# Fitting a nanobody to a bacterial PIN domain

The site on this bacterial PIN domain-containing protein poses a problem of mixed chemistry: its largely helical surface sets hydrophobic side chains among acidic and basic ones. A binder must cover the former without leaving the latter stripped of water and short of partners.

Target sequence: MRDKVFLDTNVIVYLFDKSEDKKHKTAKELFNKCVLERELFISAQVINEFVVIASQKIKNPLSLEEIKKRIAFLSDAAIVVNISLATCNSAINLKSQHKISYWDALIAASALENKCAVLYTEDLHNGLVINDKLSVSNPFL

Starting nanobody (VHH): QVQLQESGGGLVQAGGSLRLSCAASGSVPKITLAGWYRQAPGKQREFVAISLVDFAFYAGSVKGRFTISRDNAKNTVYLQMNSLEPEDTAVYYCNVLSNRRFYWGQGTQVTVSA

Folding the sequences together gives this model.
């Protein structure tokens, strides 16, 4: 059985943002490795954050039409999971336990709920293990 | 059931060009990602090129020399390889992502002589 991996929003943004040359290259290599070897997960939160960041905040913003095409690609390449009240309650507990932002805790809760082994993100402490089940890895170090 | 068949490989002199084709057969849903990978003897399979609908990635070693394209009407993926070098010698594999499944071809040999 292939390991389940969860990609945080910053990985997805770098995948499509050519202006961050080194991080764009790293995100491409990670994505291609996951395609070959892993089962790939993201959540509705990742999609929502991607829409805002890619349309407004990156150096060369994407049009909404371009963003729709990327979302269609992501939904075919990855399992896009919903966020429920249970997910939010789990995130509150993780925030208390690990002293992380609520939004990071919600990403981690989604990954745990779907039994992911690895969460790839720039924003959490590299090497953190959550609930003895989820390893956090920063691919950009 | 989708089956992929590569063609267009062969022996070519350094500086030459080849065009690889990868034809998909069977009932073919939309291809959301198409790619080429290569494997030289004794090495791991490595990324060459990937095409999304309106966006393409290339390995640094082939950027500017190779171009991925596709013809969705024919369910065919292409790799145009120009300015070939001996280090491009490898078995080239295509893959496609369709309906959340990856499909791989059998590979075609490309050999570039000095």
């Amino acid at each position: 059985m292939r390991d389940k991996v969860f990609l945080d929003t910053n990985v997805i943004v770098y995948l499509f943002d050519k202006s961050e040359d080194k991080k764009h290259k790293t995100a491409k290599e990670l994505f291609n490795k996951c395609v070959l070897e892993r089962e790939l997960f993201i959540s509705a939160q990742v999609i929502n954050e991607f829409v805002v960041i890619a349309s407004q905040k990156i150096k060369n913003p994407l049009s909404l039409e371009e963003i729709k095409k990327r979302i269609a690609f992501l939904s075919d390449a990855a399992i896009v999971v919903n966020i429920s009240l249970a997910t939010c309650n789990s995130a509150i507990n993780l925030k208390s336990q690990h002293k992380i932002s609520y939004w990071d805790a919600l990403i981690a809760a989604s990954a745990l709920e779907n039994k992911c082994a690895v969460l790839y993100t720039e924003d959490l402490h590299n090497g953190l293990v959550i609930n003895d089940k989820l390893s956090v890895s920063n691919p950009f170090l | 059931q989708v089956q992929l068949q590569e063609s267009g490989g062969g022996l070519v002199q350094a500086g030459g060009s080849l065009r690889l084709s990868c034809a998909a057969s069977g009932s073919v849903p939309k291809i959301t990602l198409a790619g080429w990978y290569r494997q030289a003897p004794g090495k791991q399979r490595e990324f060459v090129a990937i095409s999304l609908v309106d966006f393409a990635f290339y390995a640094g070693s082939v950027k500017g020399r190779f171009t991925i394209s596709r013809d969705n009407a024919k369910n065919t993926v292409y790799l145009q390889m120009n300015s070939l070098e001996p280090e491009d010698t490898a078995v080239y594999y295509c893959n496609v992502l369709s309906n959340r499944r990856f499909y791989w071809g059998q590979g075609t040999q490309v050999t570039v002589s000095a």

All structures and outcomes here come from computational prediction, not measurement. Numbering is sequential along each chain rather than following an antibody scheme. Each variant is built on, and compared with, the best design so far, called the parent.

## 1. T32Y

Problem: Is T32Y, in the binder's CDR1, worth making?

Solution: Probably, yes. A large gain in binding is predicted. The starting design cannot be placed reliably on the target, whereas the variant settles with Tyr32 against the target's Ala72 and Phe73. The ring plausibly covers a hydrophobic patch that threonine is too short to reach. This variant becomes the parent.

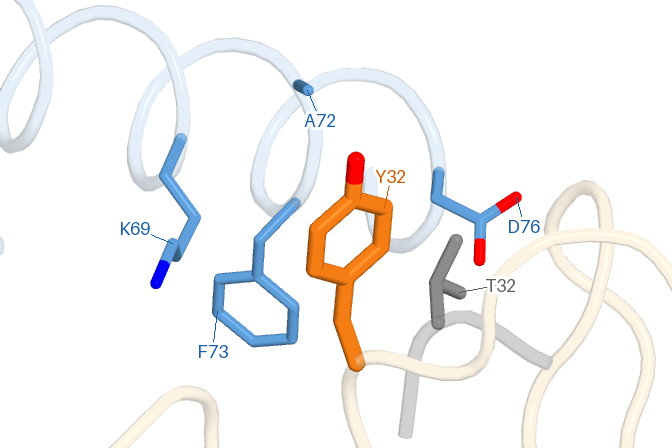
T32Y beside target Lys69, Ala72, Phe73 and Asp76, with the old side chain gray, the new one orange and target residues blue. Dashes in these pictures mark polar contacts in a single prediction; the text counts only contacts that most of the models share.

## 2. F102E

Problem: Does F102E, in CDR3, weaken the interaction?

Solution: Yes, it is predicted to weaken it greatly. The parent's Phe102 rests on the target's Val35 and Leu36, while the variant has no dependable docking arrangement. Placing a carboxylate against these nonpolar side chains is probably costly.

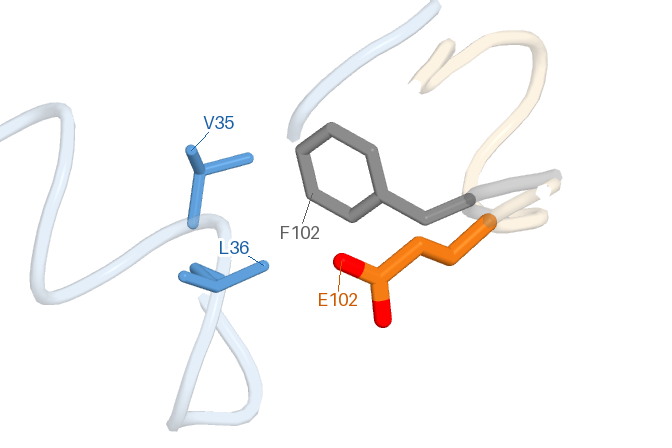
F102E, overlaid on the parent's pose, with target Val35 and Leu36.

## 3. R100Y

Problem: How is binding affected by R100Y, in CDR3?

Solution: Very negatively, the prediction says. Both residues make a backbone-to-backbone hydrogen bond with the target's Asp76 and touch its Ala78 and Ile79. Tyrosine merely trades packing on Ala77 for Asp76, which hardly explains so large a drop. Arginine's charge or flexibility may matter.

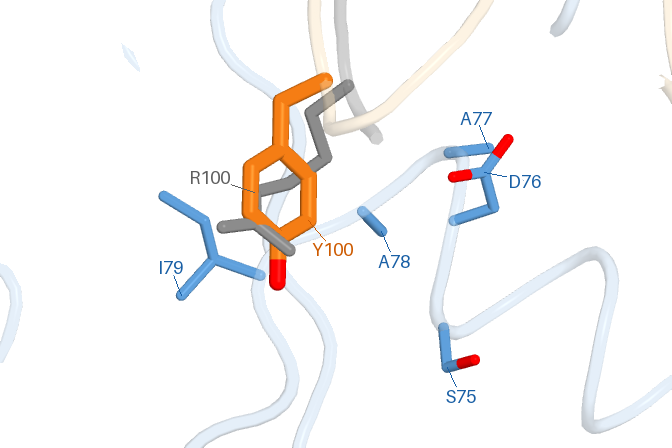
R100Y with target Ser75 through Ile79.

## 4. F102D

Problem: Would F102D, in CDR3, be worthwhile?

Solution: Probably not; binding is predicted to fall steeply. As with glutamate, the fit against the target's Val35 and Leu36 gives way to an uncertain placement. Two acids of different lengths fare alike, suggesting that this position needs nonpolar character.

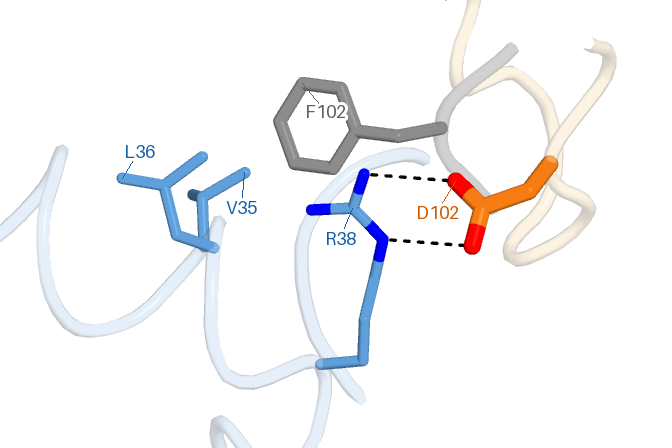
F102D with target Val35, Leu36 and Arg38.

## 5. D54G

Problem: Does D54G, in CDR2, loosen the binder's hold?

Solution: Yes, the modelled interaction weakens. Asp54 forms a salt bridge with the target's Arg70, though it also lies near the like-charged Glu66. Glycine has neither interaction and instead makes a backbone hydrogen bond to the target's Lys18. The binder's Tyr32 gains contact with target Asp76, while its Leu52 leaves target Phe31. The salt bridge appears to be worth the nearby repulsion.

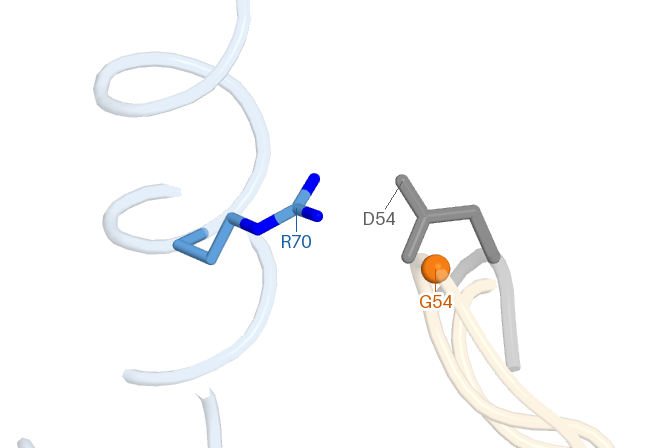
D54G with target Arg70.

## 6. D54F

Problem: What does D54F, in CDR2, do to binding?

Solution: It is expected to reduce it sharply, and the binder no longer docks convincingly. Phenylalanine cannot replace the salt bridge to the target's Arg70. Since it fares worse than glycine, its bulk may be an added burden at this charged spot.

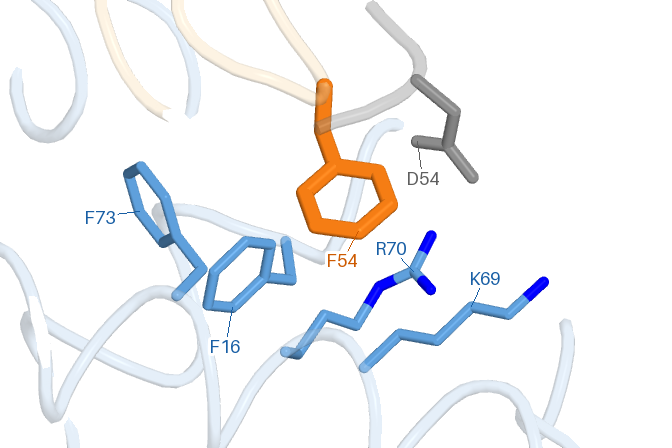
D54F with target Phe16, Lys69, Arg70 and Phe73.

## 7. F57G

Problem: Is there a case for F57G, in CDR2?

Solution: Probably not; weaker binding is predicted. Phe57 lies against the target's Lys28, whereas glycine holds no lasting contact. The binder's Asp54 also moves away from target Glu66, but any relief is evidently insufficient. Lysine's long hydrocarbon stem likely makes a useful surface for a ring.

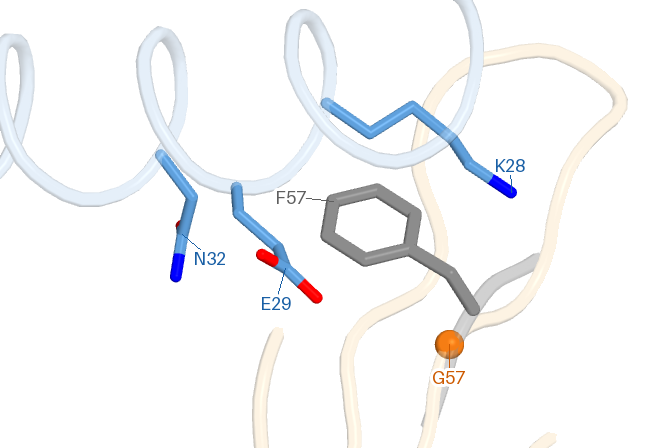
F57G with target Lys28, Glu29 and Asn32.

## 8. Y32W

Problem: Does Y32W, in CDR1, weaken the interaction?

Solution: Yes, according to the prediction. Tyrosine sits on the target's Ala72 and Phe73, but tryptophan finds no consistent partner, and the binder's Leu52 loses target Phe31. With threonine and tryptophan both behind tyrosine, this spot seems to select for shape rather than sheer size.

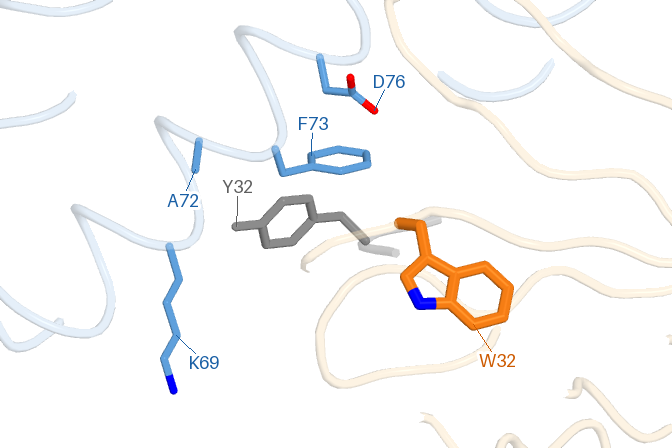
Y32W with target Lys69, Ala72, Phe73 and Asp76.

## 9. F55R

Problem: How does binding respond to F55R, in CDR2?

Solution: Predicted binding drops markedly. Phe55 nestles among the target's Phe16, Lys18, His24 and Lys28; with arginine, the binder's position becomes uncertain. The mutation removes a ring and brings positive charge toward two lysines, and either change could be responsible.

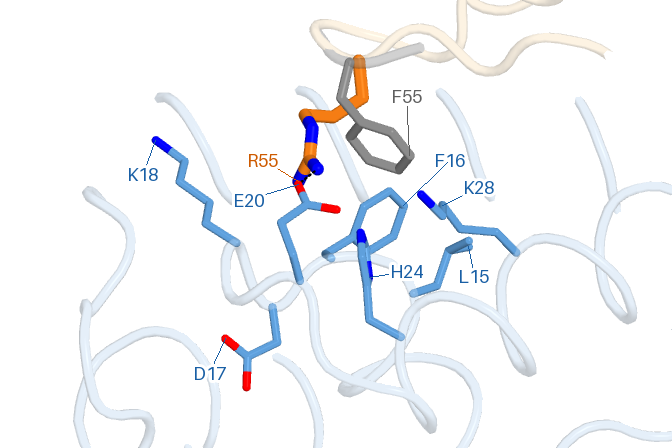
F55R among target Leu15, Phe16, Asp17, Lys18, Glu20, His24 and Lys28.

## 10. L33M

Problem: Is L33M, in CDR1, worth adopting?

Solution: Probably, yes. Stronger binding is predicted. Leucine touches only the target's Phe73, while methionine keeps that contact and reaches its Val35 too. A longer, unbranched side chain seems better able to span this hydrophobic surface. The mutation joins T32Y in the parent.

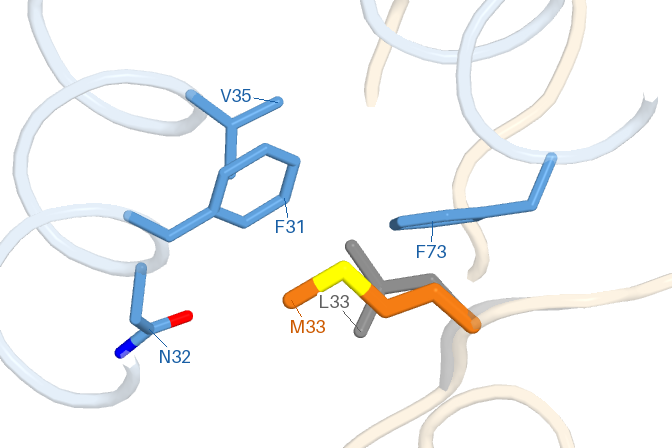
L33M with target Phe31, Asn32, Val35 and Phe73.

## 11. L97M

Problem: Does L97M, in CDR3, make the interaction weaker?

Solution: Yes, the computed interaction weakens. Leu97 meets the target's Val35 and Ala77. Methionine keeps Ala77 but exchanges Val35 for Phe73 and Asp76, and the binder's Tyr32 also picks up Asp76. Extra contacts need not mean a better fit: branched leucine may simply suit the space beside Val35.

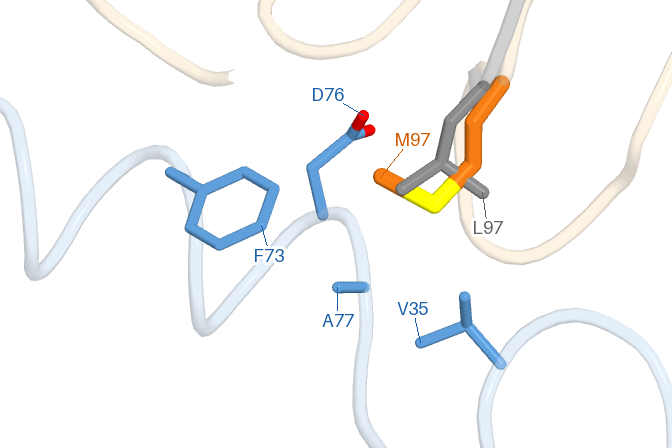
L97M with target Val35, Phe73, Asp76 and Ala77.

## 12. F57W

Problem: How is binding affected by F57W, in CDR2?

Solution: Positively, in the model. Tryptophan lies on the target's Lys28, as phenylalanine does. Elsewhere, the binder's Tyr32, Met33 and framework Trp104 gain contacts with target Lys69, Asn32 and Leu36, respectively. The progression from glycine to phenylalanine to tryptophan suggests that a broader ring helps seat the binder. F57W enters the parent.

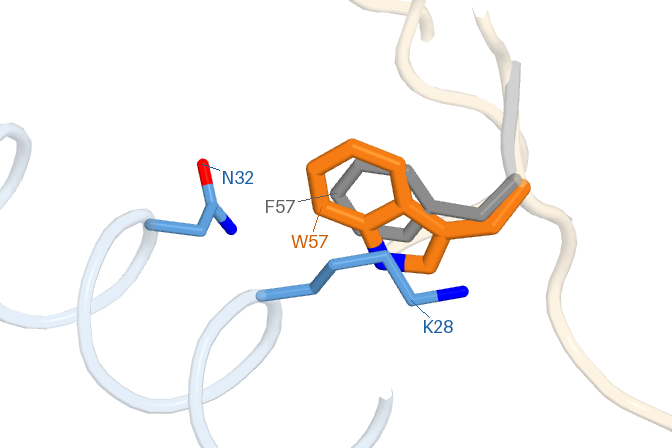
F57W with target Lys28 and Asn32.

## 13. A34S

Problem: Is A34S, in CDR1, worth the change?

Solution: Not for binding; essentially no change is expected. Neither alanine nor serine keeps in touch with the target, so the added hydroxyl presumably has little to offer the interface. The parent retains Ala34.

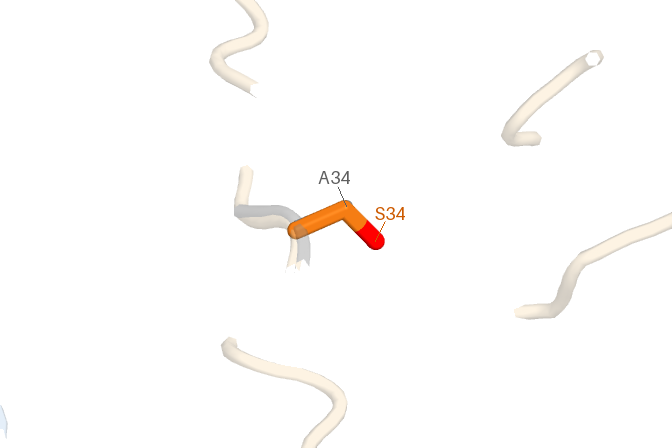
A34S, with no target residue near enough to be drawn.

## 14. D54I

Problem: Does D54I, in CDR2, weaken the interaction?

Solution: Yes, a weaker interaction is predicted. Isoleucine only grazes the target's Arg70, where aspartate forms a salt bridge. The binder's Tyr32 also loses target Lys69, and its Phe55 loses target Lys28. Glycine, phenylalanine and isoleucine all fall behind aspartate, pointing to the charge pair as the shared loss.

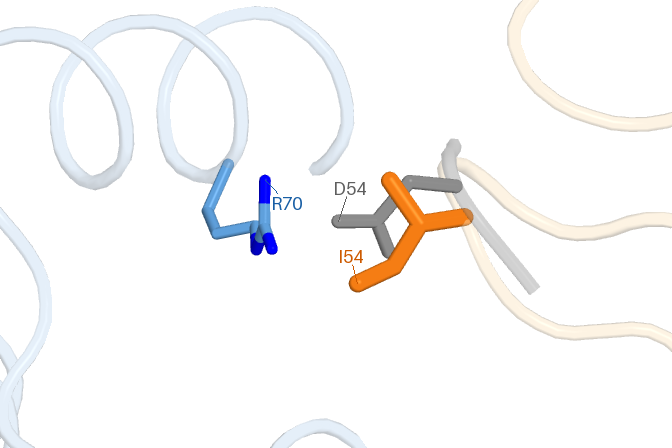
D54I with target Arg70.

## 15. V53L, S98Q and F102V

Problem: How is binding affected by V53L in CDR2, together with S98Q and F102V in CDR3?

Solution: Positively, by prediction, and all three mutations are kept. Val53 touches the target's Lys69 and Phe73, whereas Leu53 meets Phe16, Arg70 and Phe73. Gln98, like serine, only brushes target Asp76. Val102 preserves phenylalanine's contacts with target Val35 and Leu36, consistent with a need for nonpolar character rather than a ring.

Neighbors shift as well. The binder's Tyr32 trades target Lys69 for Asp76, its Met33 trades Val35 for Phe31, and its Leu52 trades Phe16 for Leu15. Because the mutations arrive together, none can be credited individually.

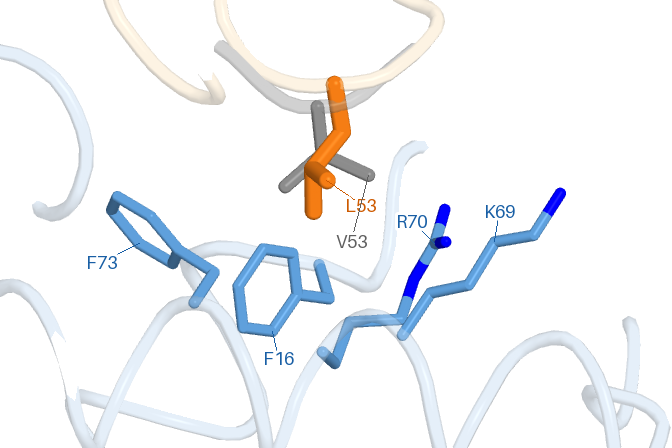
V53L with target Phe16, Lys69, Arg70 and Phe73.

## What this target wants from a binder

The best design overall carries T32Y, L33M, V53L, F57W, S98Q and F102V. It has a confidently modelled interface and is predicted to bind far better than the starting nanobody.

Its sequence: QVQLQESGGGLVQAGGSLRLSCAASGSVPKIYMAGWYRQAPGKQREFVAISLLDFAWYAGSVKGRFTISRDNAKNTVYLQMNSLEPEDTAVYYCNVLQNRRVYWGQGTQVTVSA

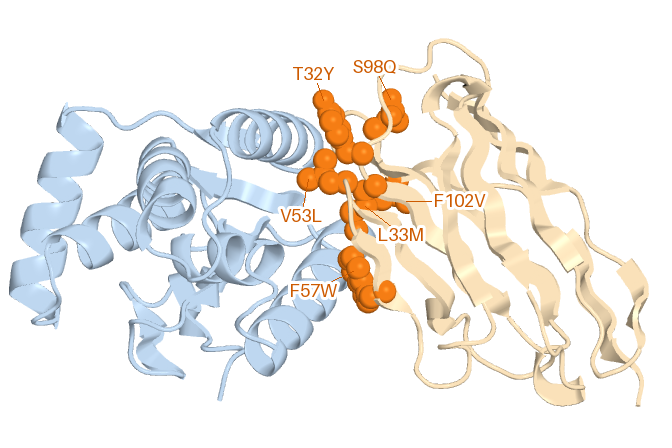
The whole final complex, with the target pale blue, the binder pale orange and side chains that differ from the start as orange spheres.

The predictions favor well-fitted hydrophobic coverage of two neighboring areas. Around the target's Phe73, the binder uses Tyr32 and flexible Met33, alongside Leu52 and Leu53. Over the target's Val35 and Leu36, it uses branched Leu97 and nonpolar Val102, supported by framework Tyr37 and Trp104. Aromatic rings are also favored at binder positions 55 and 57, where phenylalanine and tryptophan lie against the target's Lys28.

Polar contacts complete the modelled interface. The binder's Asp54 pairs with target Arg70, its Tyr37 hydrogen-bonds to target Asn32, and its Asn99 and Arg100 make backbone hydrogen bonds with target Asp76.

In the binder, the predictions argue against acids at 102, arginine at 55, glycine at 57, tyrosine at 100, methionine at 97 and giving up the acid at 54. They favor size only where it fits: tryptophan improves on the parent at 57 but sets it back at 32.